The target is beta-glucosidase from Brevibacterium aurantiacum.

Target sequence: MQVDGDEVHLPIDRYSTMGDALANPKSGPVLREQLESQSGAADELSGILPDGVPMETLLNSLPLGQMSMIAGDAFTPGMLDDTIELANSDQE

Starting minibinder sequence: SMREYQLRVLEELRREFQEVIPRIKDKKQKRKLRRESRKFIRKIREKVLRGEISPEEFVYKVDFLRRALRHWREVAQ

Computed backbone of the complex, before any changes:
């Protein structure tokens, strides 16, 4: 059990949201850069949303496992594994 | 069969989006919803017909569309 109340980072798994992974200080910057580099796929997903709904609103509720199945090359199962490993690492 | 079931689910989704479209007041948003929902559903249907979609992938894509539909229903209010 992780008990460091001042800087607590809950473990990330496939049921955590994209929002959780983006907010994580280890995985967040890397994941954000990856998503920005894959703008075509992000456009496809955001295309089905109303203009007034920011993508962050959707991402905050979208499980990582689901994202890996719907985002095509923008967020692959391999990238999911990398995100989880980075988020849960003690070394960075 | 699984294919027949999946095609029925997609038709249900298409009808749900079609029910919302006339309720969208903003013409630009209405055109966006019509275009994007047709495109997204067509891509899934093509994979179903080609046998190129697992049941897990299908369920996740349908869930994503239902999440989007919920947001659109709020816009339509």
């Amino acid at each position: 059990m992780q008990v460091d109340g001042d800087e607590v980072h809950l473990p990330i798994d496939r049921y955590s949201t994209m929002g959780d992974a983006l907010a994580n200080p280890k995985s967040g910057p890397v994941l954000r850069e990856q998503l920005e580099s894959q703008s075509g796929a992000a456009d496809e997903l955001s295309g089905i949303l109303p203009d007034g709904v920011p993508m962050e609103t959707l991402l905050n509720s979208l499980p990582l496992g689901q994202m890996s199945m719907i985002a095509g090359d923008a967020f692959t199962p391999g990238m999911l594994d990398d995100t989880i490993e980075l988020a849960n690492s003690d070394q960075e | 069969s699984m294919r027949e079931y999946q095609l029925r689910v997609l038709e249900e989704l298409r009808r749900e989006f079609q029910e919302v479209i006339p309720r969208i007041k903003d013409k630009k948003q209405k055109r966006k919803l019509r275009r994007e929902s047709r495109k997204f559903i067509r891509k899934i249907r093509e994979k179903v017909l080609r046998g190129e979609i697992s049941p897990e992938e299908f369920v996740y894509k349908v869930d994503f569309l239902r999440r989007a539909l919920r947001h659109w229903r709020e816009v339509a209010q």

All structures and binding effects here are predictions, drawn from modelled interfaces rather than measurements.

The first mutant combines L65V, R67D and A68R in binder helix 3 and is predicted to bind worse than the starting sequence, which remains the parent. R67 had hydrogen-bonded to target S61, while A68 and, marginally, L65 touched target I48. The mutant has no reliable pose, so the cause is unclear, though arginine may be too large for the alanine's place.

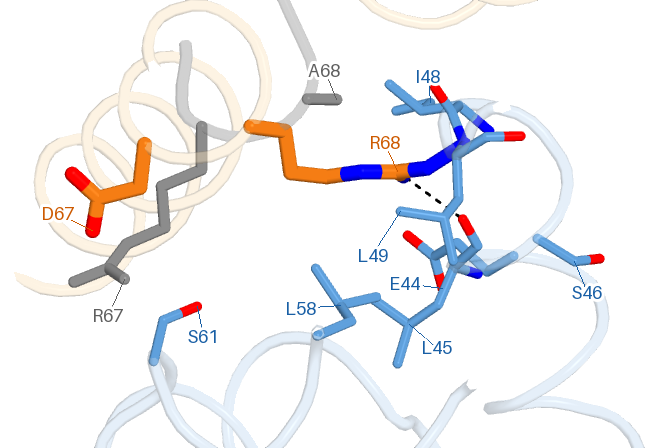
A68R and R67D near target I48, L58 and S61, with old side chains gray, new ones orange and target residues blue. These views use one predicted model apiece and draw its polar contacts as dashes; the text goes by what most predictions agree on, which may be fewer bonds.

Y60L is predicted to be strongly advantageous and becomes the parent sequence. The tyrosine lay against target Q66 and M69, with a backbone hydrogen bond to Q66; leucine meets L62 and I70 instead. Binder D63 loses its bond to Q66, but F40 gains target E44 and I48, and R67 gains L58. The benefit may come from this broader repacking.

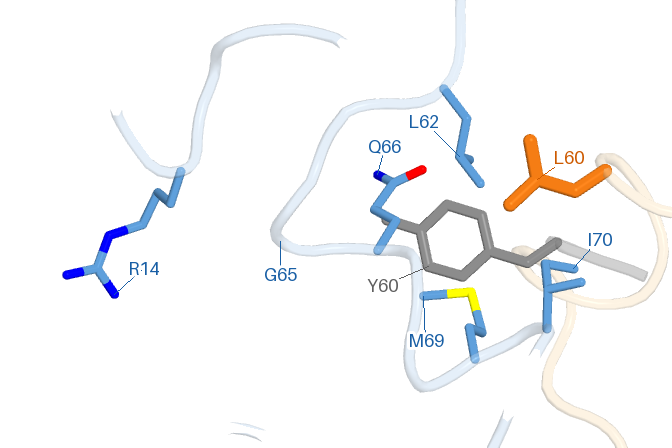
Y60L beside target L62, Q66, M69 and I70.

Together, K61R and H71F score far below the parent sequence. Arginine keeps the lysine's contact with target I70 and adds a hydrogen bond to the M69 backbone. Phenylalanine keeps the histidine's contacts with target P50 and V53 but loses L49. The two effects cannot be separated here.

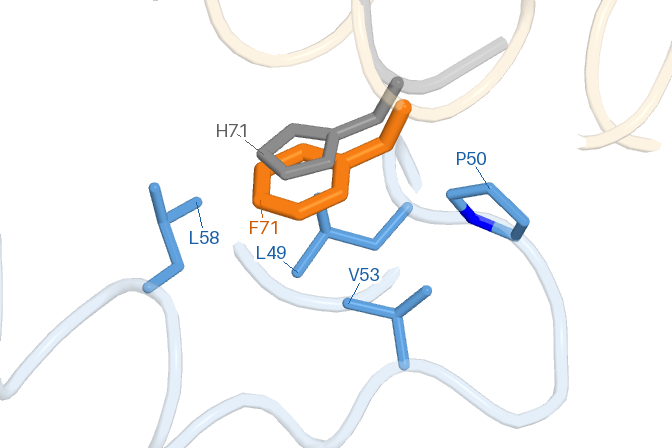
H71F near target L49, P50 and V53, with the old binder laid onto the new pose.

Q29W with S37G, both in helix 2, is predicted to destabilize the complex greatly. Tryptophan still touches target D51 but lacks the glutamine's hydrogen bond to its backbone. Position 37 only grazes target I48 either way, though glycine may weaken the helix, and nearby binder F40 loses target E44 and I48.

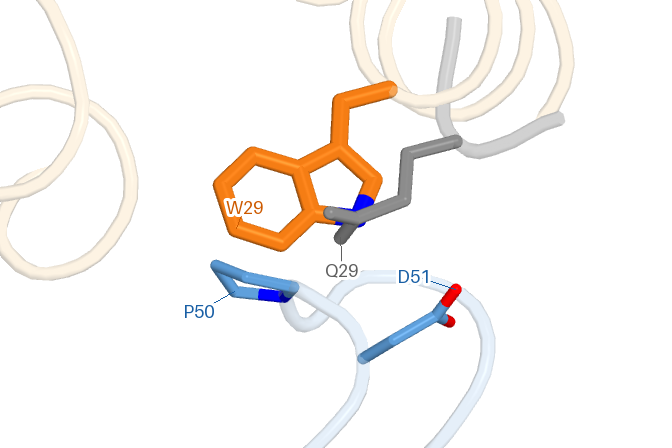
Q29W beside target P50 and D51.

H71F alone is computed to be highly unfavorable. The ring trades target L49 for L58, while binder F40 loses target E44 and binder L60 exchanges L62 for Q66. In this parent sequence, the larger ring seems to disturb packing well beyond its own site.

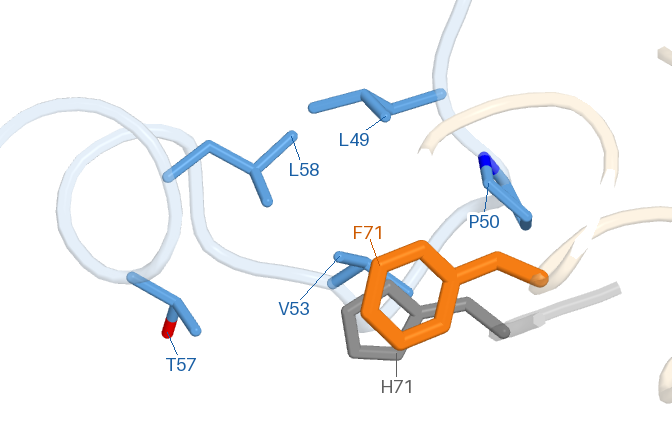
H71F among target L49, P50, V53, T57 and L58.

The mutant carrying Q29Y, K61V and F64M is predicted to bind much worse. It alters the hydrogen bond donor to target D51, a contact with I70, and the ring that sat against L45, L58 and I70. Without a dependable pose, no single edit can be blamed.

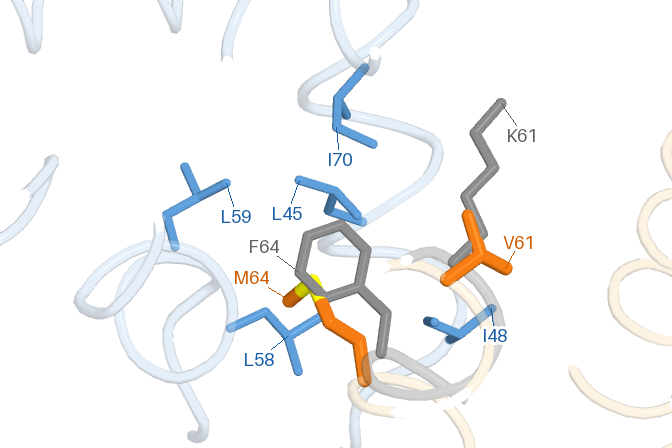
F64M and K61V near target L45, L58 and I70, with the mutant laid onto the earlier pose.

E57T is predicted to be severely damaging. Threonine touches target M69 just as glutamate did, so the local contact explains little. Elsewhere, binder L60, H71 and W72 lose their packing against target L62, L49 and I48, respectively. A beta-branched residue may sit poorly in helix 3.

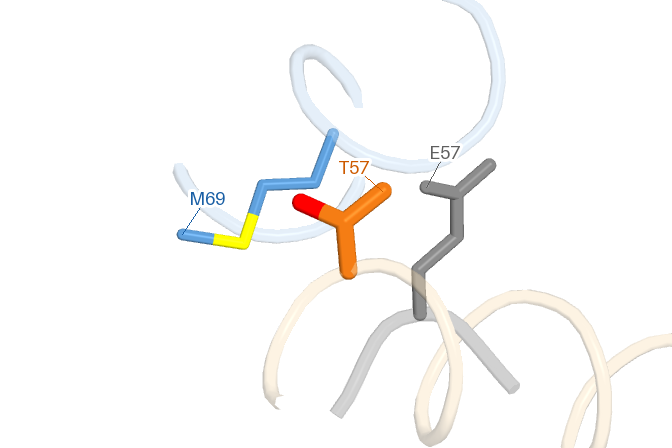
E57T next to target M69.

L33R paired with K43M scores far below the parent sequence. The edits remove the K43 salt bridge to target E44 and put a charge where leucine skirted target I48. Either could be costly, but the model finds no convincing pose to show which.

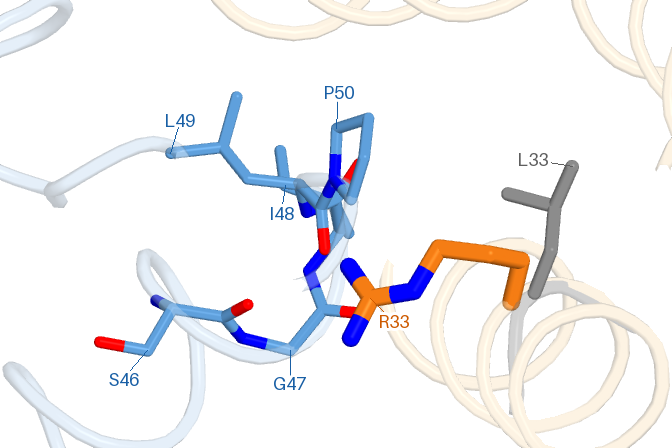
L33R near target G47, I48 and L49, with the mutant laid onto the earlier pose.

The combination of F40H, L60Y and H71F is predicted to bind better and becomes the parent sequence. H40 keeps target I48 but gives up E44 and L45. The restored Y60 regains target Q66 and M69, binder D63 again bonds to Q66, and binder E56 forms a salt bridge with target R14. F71 now holds target L49, P50 and V53 while adding T57 and L58. Since H71F was unfavorable alone, its value apparently depends on position 40, position 60 or both.

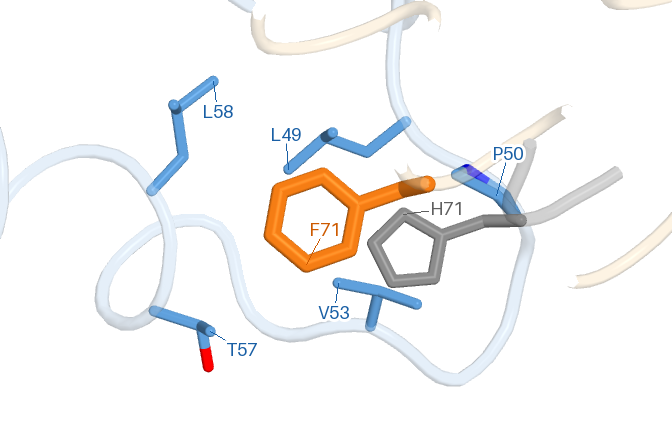
H71F against target L49, P50, V53, T57 and L58.

F64L is predicted to destabilize the complex substantially. Leucine retains target L45, L58, L62 and I70 but no longer reaches I48, and binder F71 loses target L58. Hydrophobicity alone seems insufficient: this pocket appears to need the bulk of the ring.

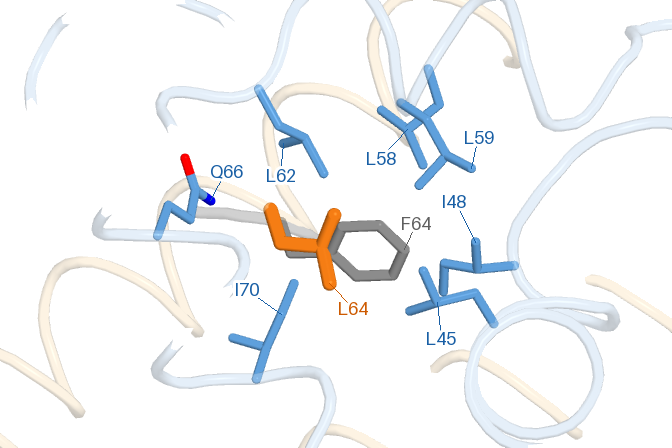
F64L amid target L45, I48, L58, L62 and I70.

K32R with L65M is computed to be unfavorable. Arginine preserves the salt bridge to target D51 and the bond to the L49 backbone, and swaps packing on G47 for a hydrogen bond. However, M65 only brushes target I48, binder E36 loses that residue, and binder D26 comes near the like-charged target D51. Looser packing and repulsion may outweigh the extra bond.

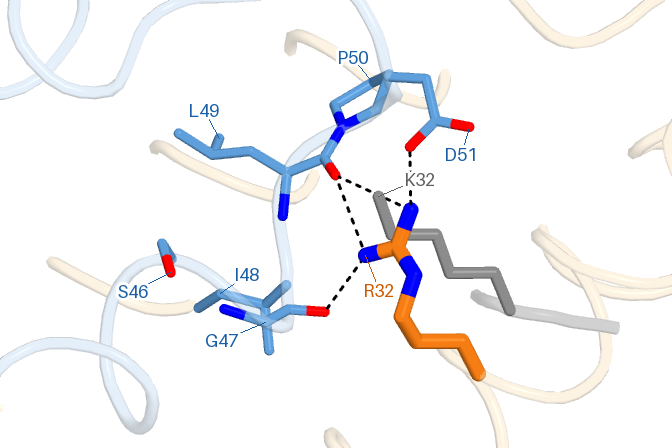
K32R beside target G47, L49 and D51.

The mutant with V20T, K28R and F71H scores below the parent sequence. Positions 20 and 28 make no lasting target contact before or after. Histidine gives up target T57 and L58, and binder L65 loses I48. That fits a preference for phenylalanine in this background, although the other edits may contribute.

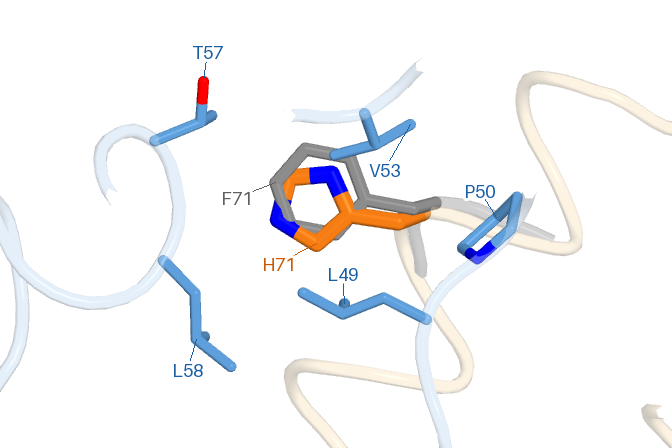
F71H near target L49, P50, V53, T57 and L58.

I24L, in a binder loop, is predicted to be tolerated, with essentially no change, and is not kept. Neither side chain steadily touches the target. Binder Q29 loses its contacts with target D51 at no apparent cost, suggesting they are dispensable.

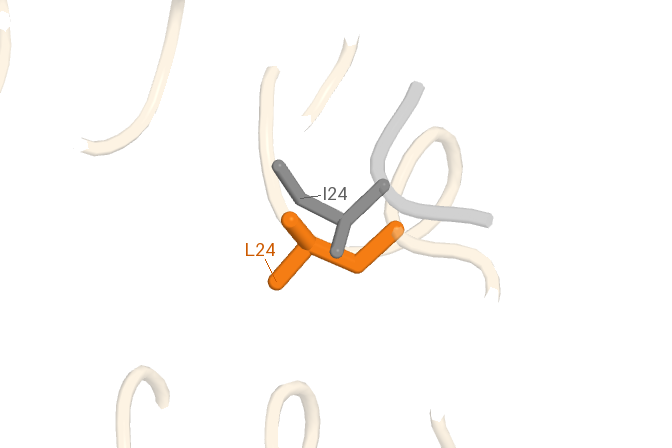
I24L, with no target residue close enough to draw.

I24L together with K61R is predicted to stabilize the complex, and both edits enter the parent sequence. Lysine hardly reached target M69 and I70, whereas arginine packs against I70, bonds to the M69 backbone and forms a salt bridge with E44. Binder F17 also gains target I48. Because I24L alone was neutral, the arginine probably supplies the gain. Its earlier poor showing came without this salt bridge and alongside H71F, which was then damaging by itself.

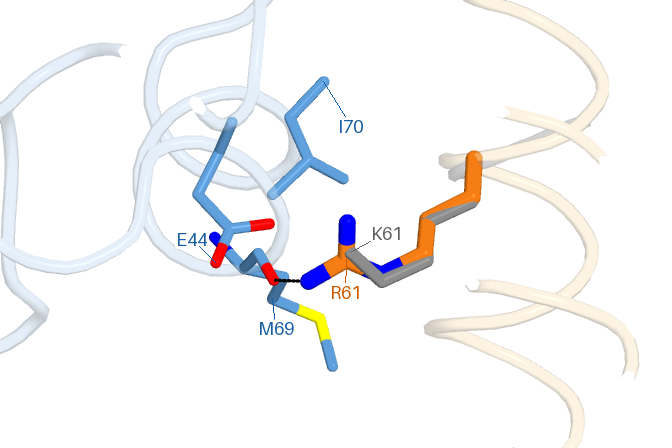
K61R with target E44, M69 and I70.

F71Y scores level with the parent sequence and is not carried forward. Tyrosine keeps target L49, P50, V53 and T57 but loses L58. The ring seems to do the work, with no evident benefit from the hydroxyl.

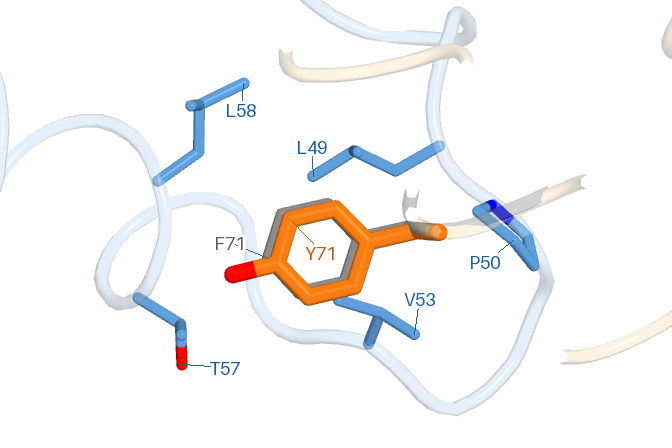
F71Y among target L49, P50, V53, T57 and L58.

E57K plus F64A is predicted to be very damaging. Position 57 loses only a faint contact with target M69. Position 64, which touched target L45, I48, M55, L58, L62 and I70, keeps only L45. Given the F64L result, the emptied pocket is the likelier cause, though position 57 has also been sensitive.

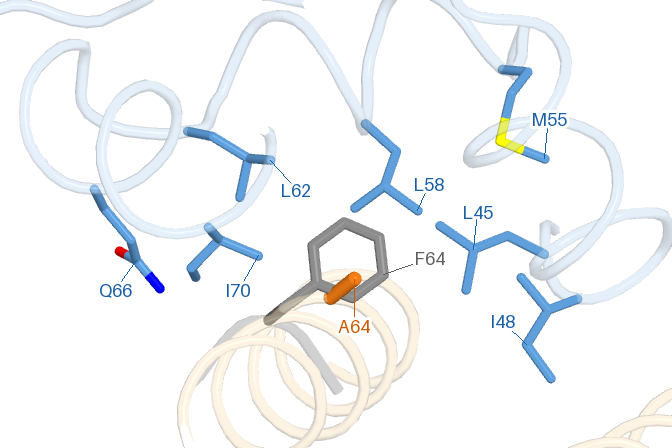
F64A facing target L45, I48, M55, L58, L62 and I70.

L65E is computed to be strongly unfavorable. Leucine rested against target I48, and the mutant yields no trustworthy pose. A carboxylate probably suits this nonpolar contact poorly, and it may also disrupt the binder's own packing.

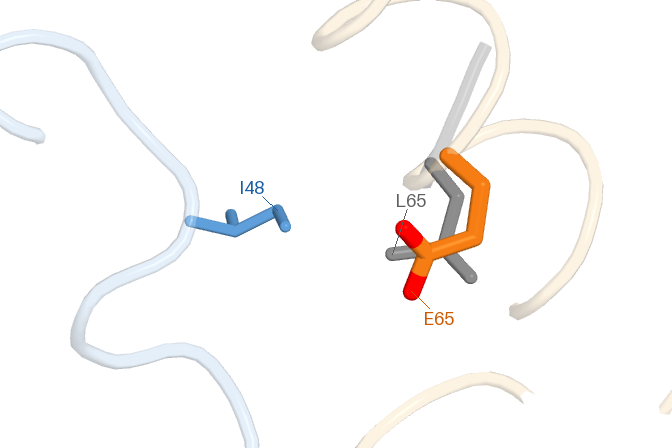
L65E near target I48, with the mutant laid onto the earlier pose.

The best design is the last parent sequence, which differs from the start by I24L, F40H, K61R and H71F. It has a confidently modelled interface and is predicted to bind far better than the starting binder.

Final sequence: SMREYQLRVLEELRREFQEVIPRLKDKKQKRKLRRESRKHIRKIREKVLRGEISPEEFVYRVDFLRRALRFWREVAQ

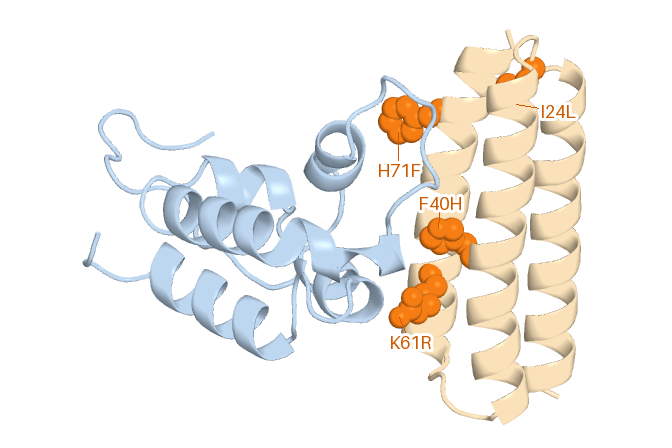
The final complex, with the target pale blue, the binder pale orange and side chains that differ from the start as orange spheres.

The predictions favor a binder that covers the target's hydrophobic patch from helix 3. Position 64 wants phenylalanine, reaching target L45, I48, M55, L58, L62 and I70. Position 71 takes phenylalanine or tyrosine over target L49, P50 and V53, provided H40 and Y60 accompany it; with F40 and L60, histidine is preferred. Leucine is favored at 65, where it joins binder F17, E36, H40 and A68 around target I48, while W72 bonds to that residue's backbone.

Around this core, the favored design pairs binder R61 with target E44, K32 with D51 and E56 with R14, and hydrogen-bonds binder D63 to target Q66 and R67 to S61. Of these, R61 has the most direct support. The predictions argue against shrinking position 64, placing an acid at 65 or threonine at 57, and assuming that an edit will behave the same way once the rest of the interface has changed.